Student: The target is a phage head closure protein from Bacillota, and the binder is a 90-residue minibinder.

Target sequence: MRKDKELVLIKQEYKFDELKNQIPYGEPRRKPVLCSESSVSRNEFYSAGNKGFKPEKVFSIYSFEYDNEALVEFEGQTYSVIRSYVTSYKDIELTCERNIGQ

Starting design: QNEEEEVKKEFEILLSLVKEISKMIEKKEITKKEFIAALKIIVILGAEIYERIKKNGGDDGSNEEAEEFLEMMIAILRRLVEKWEEAQAQ

The predicted pose of the binder on its target:
């Protein structure tokens, strides 16, 4: 499908404090990319449900854009990427759950 | 079938070049002249892949896959230019 919507890939940078704990560093980097969006299929729901995830959205983006970001934003809502899967020579699908309490 | 595998191989070559150019930009190991030459090579490779996709789609005049590939090429080129401009603003 044509990619006609915007997905923001979000990557938090980290540094170490004086006690060697990893803490957030600066504002997260935000990268708007083209995407197509769909709801989770029934088959994908069954594949993920036994692992405690609640997948809600699937985003297809160009694979060259993706750099293992763990968070995305779509239409003002933040999602966590729970899996990624290359679907063609140029496309990758991100299966995401809504990030409500985190 | 053979033609789909050829598209994949050609695109992997194109992406390898894009990644190499991106690294050179980040390390400031590429001149403006070299960057423009690299862009021209990427356009030539992209055009070859585009034509192959069109041939795979037949003669009906509608070729969604070729149009999607072209849109992706525009996105790739835009990212390279953005990366170049960001490095120059340092």
């Amino acid at each position: 499908m044509r990619k006609d919507k915007e997905l923001v890939l979000i990557k938090q940078e980290y540094k170490f404090d004086e006690l060697k704990n990893q803490i957030p560093y600066g504002e997260p980097r935000r990268k708007p990319v083209l995407c197509s969006e769909s709801s989770v299929s029934r088959n994908e729901f069954y594949s993920a449900g036994n692992k405690g995830f609640k997948p809600e959205k699937v985003f297809s983006i160009y694979s060259f854009e993706y750099d293992n970001e763990a968070l995305v934003e779509f239409e003002g809502q933040t999602y966590s990427v729970i899996r990624s899967y290359v679907t063609s020579y140029k496309d990758i699908e991100l299966t995401c759950e809504r990030n409500i309490g985190q | 079938q053979n033609e789909e595998e050829e598209v994949k191989k050609e695109f992997e070559i194109l992406l390898s070049l894009v990644k190499e150019i991106s690294k050179m930009i980040e390390k400031k190991e590429i001149t403006k002249k070299e960057f423009i030459a690299a862009l021209k090579i990427i356009v030539i490779l992209g055009a070859e892949i585009y034509e192959r996709i069109k041939k795979n789609g037949g003669d009906d005049g509608s070729n969604e896959e070729a149009e999607e590939f072209l849109e992706m090429m525009i996105a790739i080129l835009r990212r390279l230019v953005e990366k170049w401009e960001e490095a120059q603003a340092q």

How does this design sit on the target?

Tutor: All structures and effects on binding here are model predictions, with no assay behind them. Binder helix 3 supplies most of the interface. Its M72, A75 and I76 cover an aromatic patch formed by target Y62 and F64. Around them, binder E68, E71 and R79 form salt bridges with target K90, R2 and E65, respectively. Target Y89, in a loop, rests against binder F69 and against V7, K8 and F11 of helix 1.

Student: Taking that as the running best, how does the mutant M72L/R79F fare?

Tutor: It ranks far lower. Binder M72 lies against target Y62, F64 and K90, while R79 pairs with target E65 and hydrogen-bonds to the backbone of P32. Phenylalanine can make neither polar interaction, which may matter, but the mutant has no reliable placement to inspect.

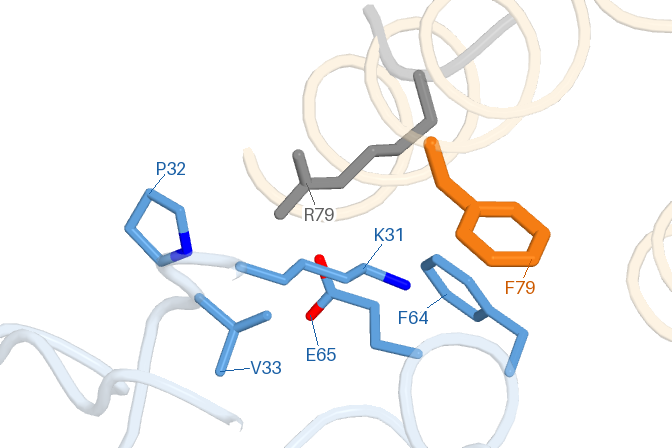
R79F beside target K31, P32, F64 and E65, with the old side chain gray, the new one orange and target residues blue. Throughout, dashed lines are the polar contacts of just the one model drawn; the text counts only contacts that most of the models share.

Student: What about E67L/F69L?

Tutor: It is predicted to be strongly deleterious. In helix 3, E67 only grazes target R2, and F69 leans on target Y89. With both changed to leucine, the binder cannot be placed with confidence, a larger effect than those modest contacts explain.

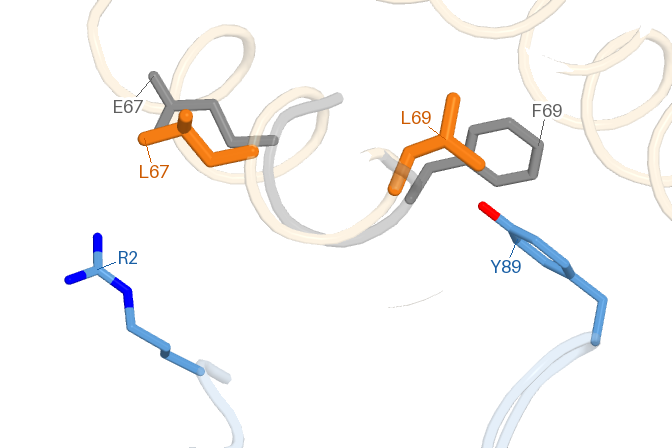
E67L and F69L with target R2 and Y89.

Student: And F69W/R79H?

Tutor: This mutant underperforms in silico. Binder W69 makes no lasting contact, and H79 hydrogen-bonds to target K31 and touches F64 but lacks arginine's links to P32 and E65. The binder shifts, bringing its E12 and L15 onto target Y89 and breaking the bridge from its E68 to target K90.

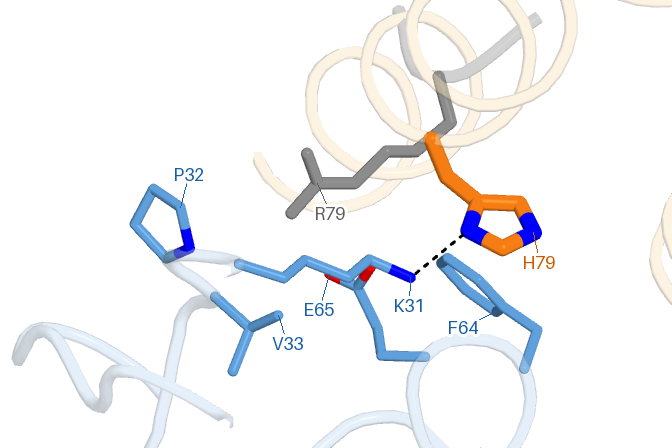
R79H with target K31, P32, F64 and E65.

Student: What happens with E71K/M72F?

Tutor: It is a much poorer predicted binder, with no dependable pose. Lysine puts a positive charge where binder E71 pairs with target R2, and phenylalanine is bulkier and stiffer than methionine. Repulsion and crowding are both plausible causes.

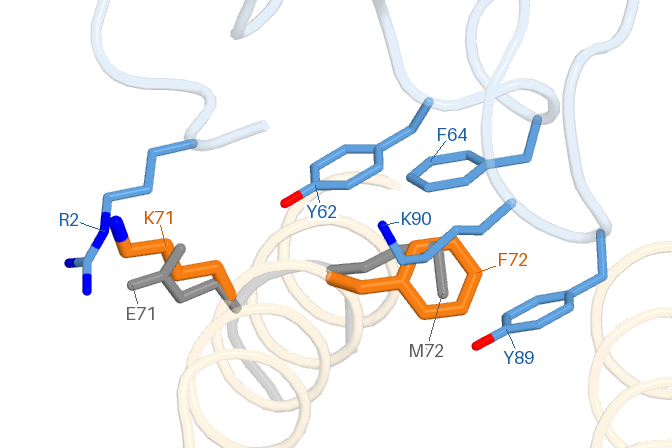
E71K and M72F with target R2, Y62, F64 and K90.

Student: How does I76F/R79K compare?

Tutor: It ranks far lower, and its position on the target is uncertain. Both original residues touch target F64, where another ring might be hard to fit. Lysine keeps the charge at binder position 79 but lacks arginine's broad, multiply hydrogen-bonding tip.

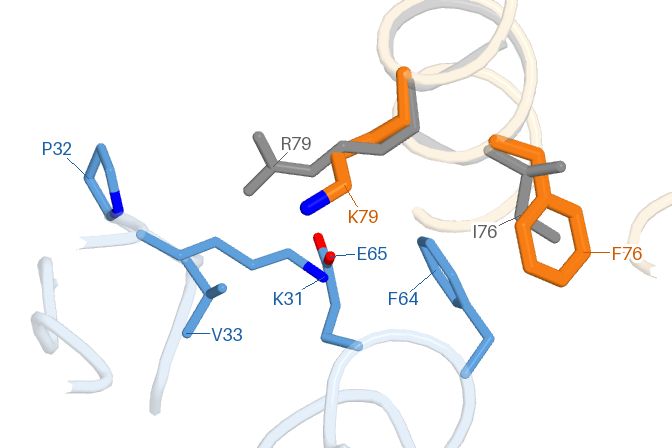
I76F and R79K, laid onto the earlier design's pose, with target K31, P32, F64 and E65.

Student: What about E71D/M72L?

Tutor: This pair is predicted to be beneficial and becomes the running best. The shorter D71 keeps the salt bridge to target R2 without packing against it. Binder L72 retains methionine's contacts with target Y62, F64 and K90 and adds a backbone hydrogen bond to Y62, although binder F11 loses target K90. Leucine may fit the aromatic patch more neatly, but the two replacements cannot be credited separately.

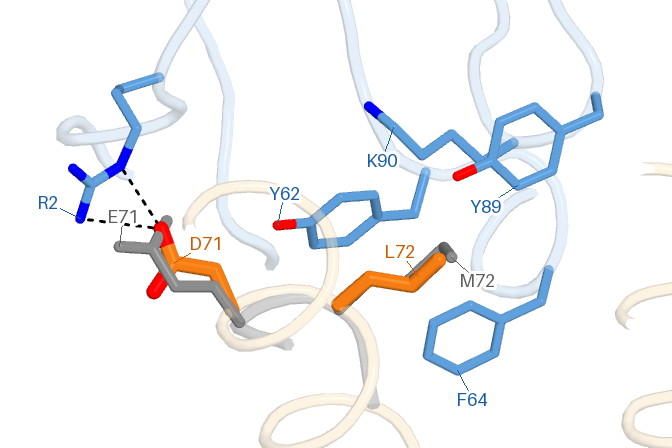
E71D and M72L with target R2, Y62, F64 and K90.

Student: With those carried forward, what does E68D/R79F do?

Tutor: It underperforms badly in silico and has no trustworthy pose. In the running best, E68 lies against target M1 and R2 and hydrogen-bonds to the M1 backbone. Aspartate may not reach that far, while phenylalanine removes the charge facing target E65.

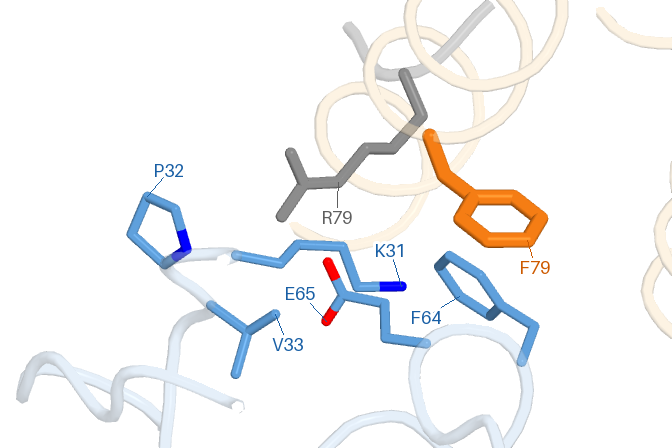
R79F with target K31, P32, F64 and E65.

Student: And K8A/R79F?

Tutor: That also ranks far lower. Alanine trims away the long helix 1 side chain that rests on target Y89, and the binder again lacks R79. No clear binding mode emerges, so the shared loss of arginine is only a suspect.

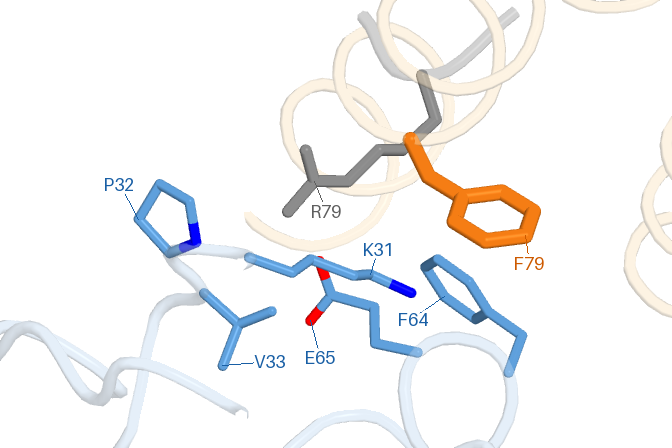
R79F near target K31, P32, V33, F64 and E65.

Student: How about E67D/R79L?

Tutor: The predicted effect is strongly deleterious, and the docking is unresolved. In the running best, E67 forms a salt bridge with target R2, which a shorter acid might strain. Leucine could cover target F64 but offers nothing polar to target E65 or the P32 backbone.

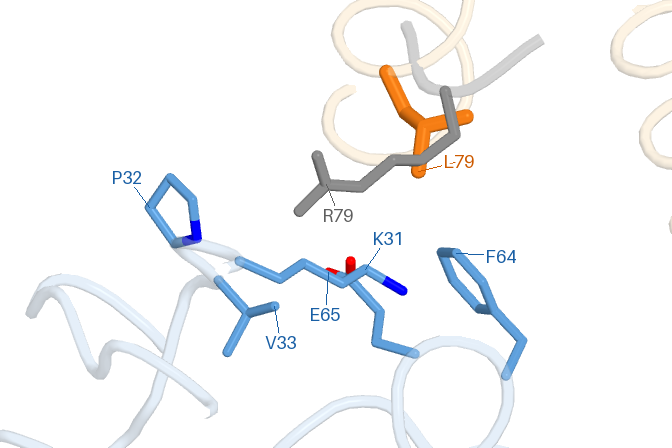
R79L with target K31, P32, F64 and E65.

Student: What does E68A/L72F give?

Tutor: A far poorer predicted binder. Its F72 keeps the same partners as leucine, but A68 loses the hydrogen bond to target M1 and only skims target Y62 and K90. Binder V7 also leaves target Y89. The cost could come from the missing acid, the bulkier ring or both.

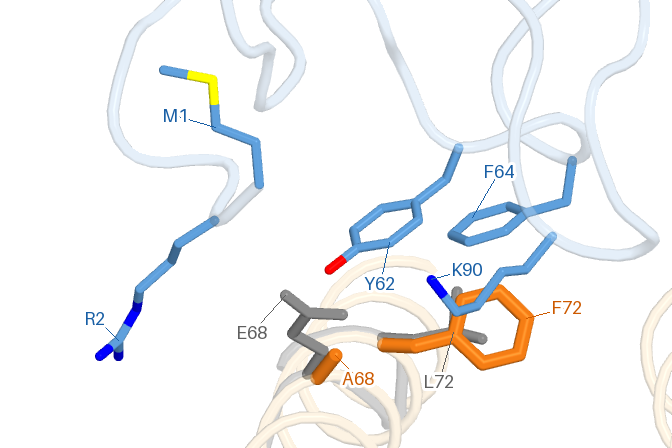
E68A and L72F with target M1, R2, Y62, F64 and K90.

Student: And F69D/L72F?

Tutor: It ranks much lower. Binder F69 only brushes target Y89 in the running best, and D69 has no stable contact. F72 again preserves leucine's partners, while binder A75 loses target F64. Every mutant with F72 so far fares badly, hinting that the ring fits poorly, though it is never the sole replacement.

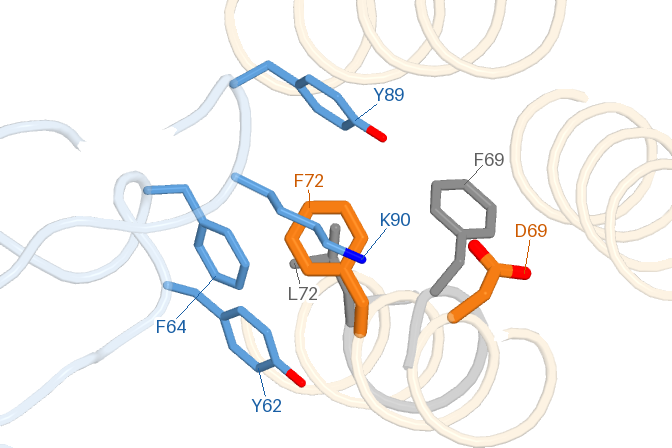
F69D and L72F with target Y62, F64, Y89 and K90.

Student: What happens with F11Q/D71E?

Tutor: It is predicted to be about neutral, so the running best stands. In helix 1, Q11 still lies against target Y89 and adds a hydrogen bond to it, while E71 in helix 3 keeps the bridge to target R2. Binder L15 and L72 gain contact with Y89 as V7 and K8 lose it, and E68 drops its hydrogen bond to target M1. The gains and losses may cancel.

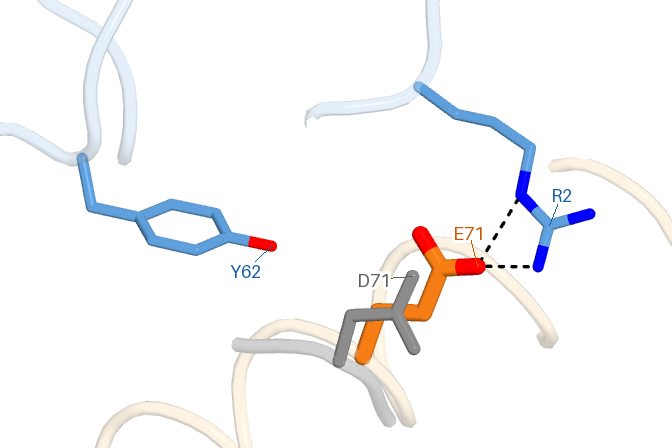
D71E with target R2 and Y62.

Student: How does F11Q/L15I fare?

Tutor: It outperforms the running best in silico, and both replacements are carried forward. Q11 keeps the contact with target Y89. Where binder L15 merely grazes target F64, I15 sits against Y89, as L72 now does too. Binder V18 and K19 reach target F64, while V7 and K8 leave Y89 and E68 stops packing against target R2. The contact thus moves along helix 1, which may help by covering both aromatic rings, though neither replacement is isolated.

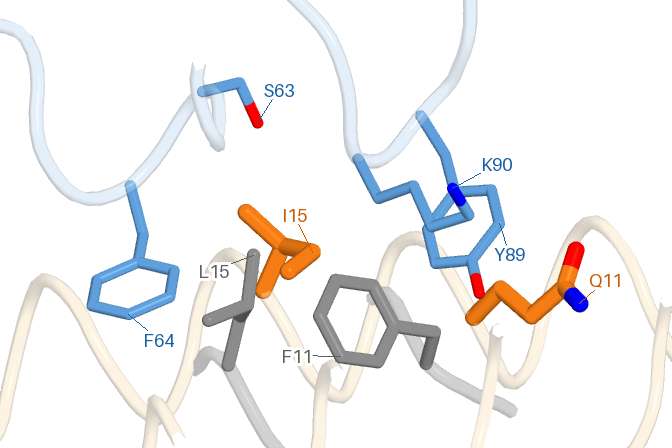
F11Q and L15I with target S63, F64, Y89 and K90.

Student: From there, what about K54V/R79F?

Tutor: It ranks lower. Position 54, in binder helix 2, has no persistent target contact either way. F79 still touches target F64 but gives up K31, P32 and E65, and binder E68 loses the bridge it has to target K90 in the running best. New helix 1 contacts with target Y89 and F64 apparently do not compensate.

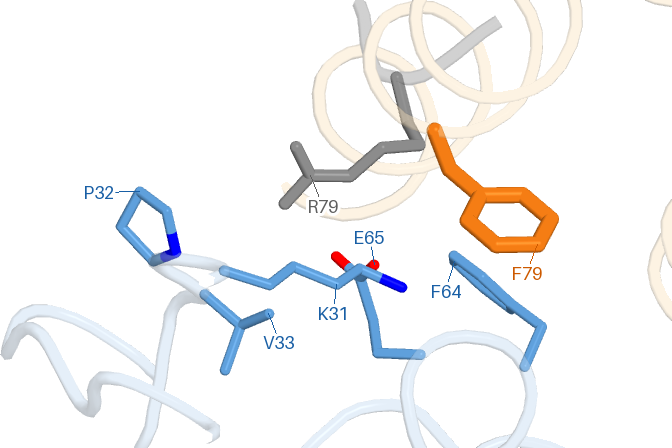
R79F alongside target K31, P32, F64 and E65.

Student: And K19F/D59K?

Tutor: That is predicted to be deleterious. In helix 1, F19 touches target S63 as well as lysine's partner F64, while binder loop position 59 stays out of the interface. Helix 1 gains contacts with target Y89, but binder L72 loses that ring, and E68 loses its bonds to target M1 and K90. Those losses may outweigh the added packing.

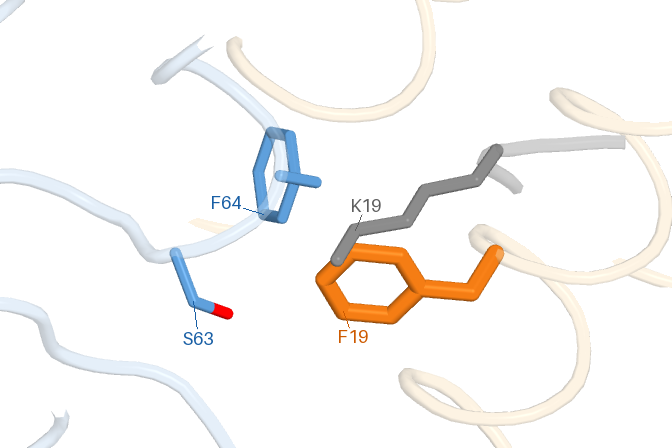
K19F with target S63 and F64.

Student: What does I13E/K54V do?

Tutor: It ranks about level and is not kept. Neither position, in binder helices 1 and 2, engages the target consistently before or after. Since K54V seems tolerated here, R79F is the likelier cause of the drop with K54V/R79F.

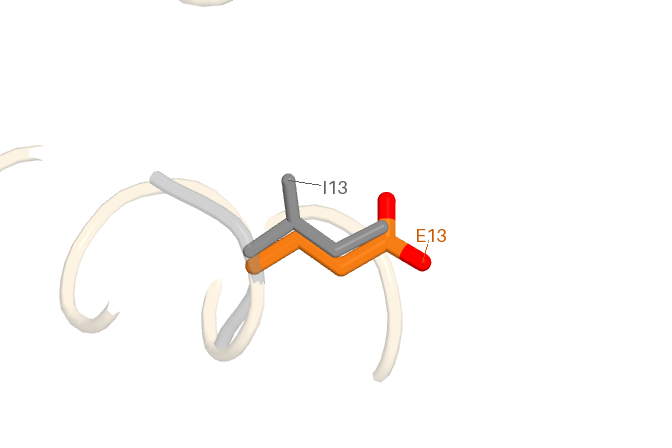
I13E, with no target residue close enough to be drawn.

Student: How about E67W/I76A?

Tutor: This is a poorer predicted binder. Its W67 loses the glancing contact that E67 now has with target R2. The smaller A76 still reaches target F64, but binder V18 and K19 lose that ring as I15 gains it. Despite extra contacts at target Y89, thinner cover of F64 and the lost bond from binder E68 to target M1 may explain the decline.

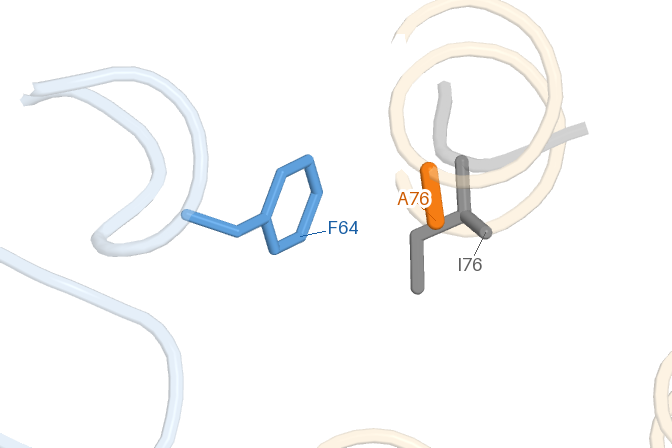
I76A with target F64.

Student: And D71E/R79T?

Tutor: It underperforms by a wide margin in silico. Binder E71 still bridges to target R2, but T79 retains only target F64 among arginine's partners. Binder E68 also loses its bonds to target M1 and K90, although Q11 gains a hydrogen bond to target Y89. Since D71E appears in a neutral mutant, R79T is the more probable cause.

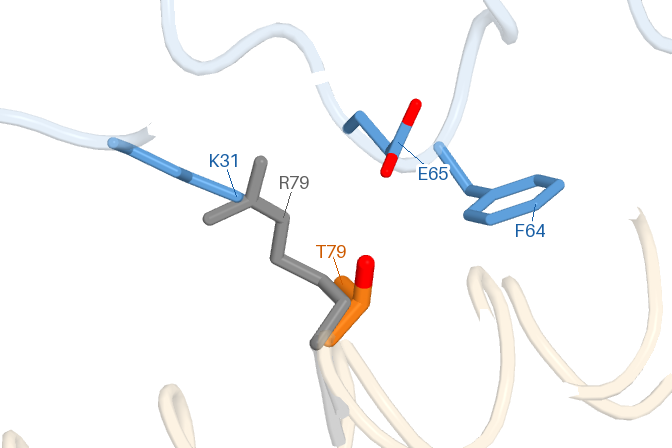
R79T with target K31, F64 and E65, the old binder laid onto the new pose.

Student: What about I15V/D71Y?

Tutor: It is predicted to be highly deleterious. Binder V15 still meets target Y89, and Q11 adds a hydrogen bond there. Y71 lies against target R2 but cannot form aspartate's salt bridge. Losing that charge pair is a reasonable explanation, though the smaller valine may contribute.

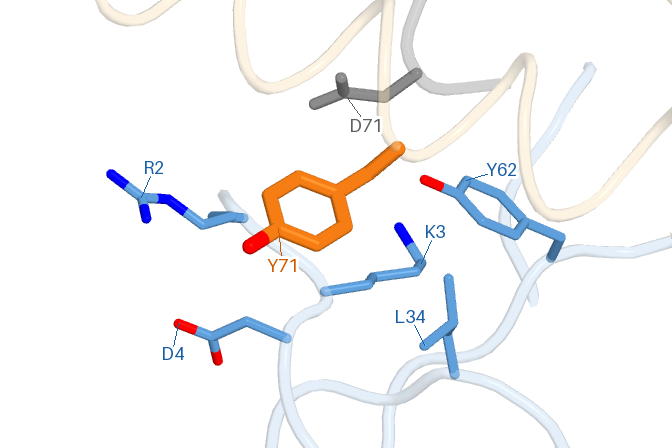
D71Y with target R2, K3, D4, L34 and Y62.

Student: Which design comes out best overall?

Tutor: The one carrying F11Q/L15I/E71D/M72L. It ranks far higher than the start, and its interface is predicted with confidence.

Final design: QNEEEEVKKEQEILISLVKEISKMIEKKEITKKEFIAALKIIVILGAEIYERIKKNGGDDGSNEEAEEFLDLMIAILRRLVEKWEEAQAQ

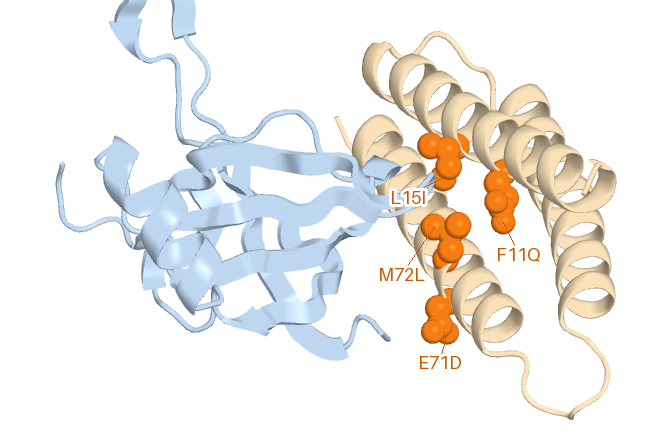
The whole final complex, with the target pale blue, the binder pale orange and side chains that differ from the start as orange spheres.

Student: So what does this target want from a binder?

Tutor: The predictions favor mostly aliphatic cover for the target's Y62, F64 and Y89. Binder L72 is central, touching all three rings and target K90, with A75 on Y62 and I76 on F64. From helix 1, Q11 and I15 meet Y89, while V18 and K19 meet F64.

Around that core, they favor matched charges: glutamate at binder position 68 for target K90 and the M1 backbone, an acid at 71 for target R2, and arginine at 79 for target E65 and the P32 backbone. That arginine sits close to the like-charged target K31, yet every mutant replacing it ranks lower, even with lysine.

They disfavor giving up those polar anchors or introducing large aromatic side chains at binder positions 19, 71, 72 and 76. Because the replacements come in pairs, these preferences are inferences, with the most consistent support for keeping R79.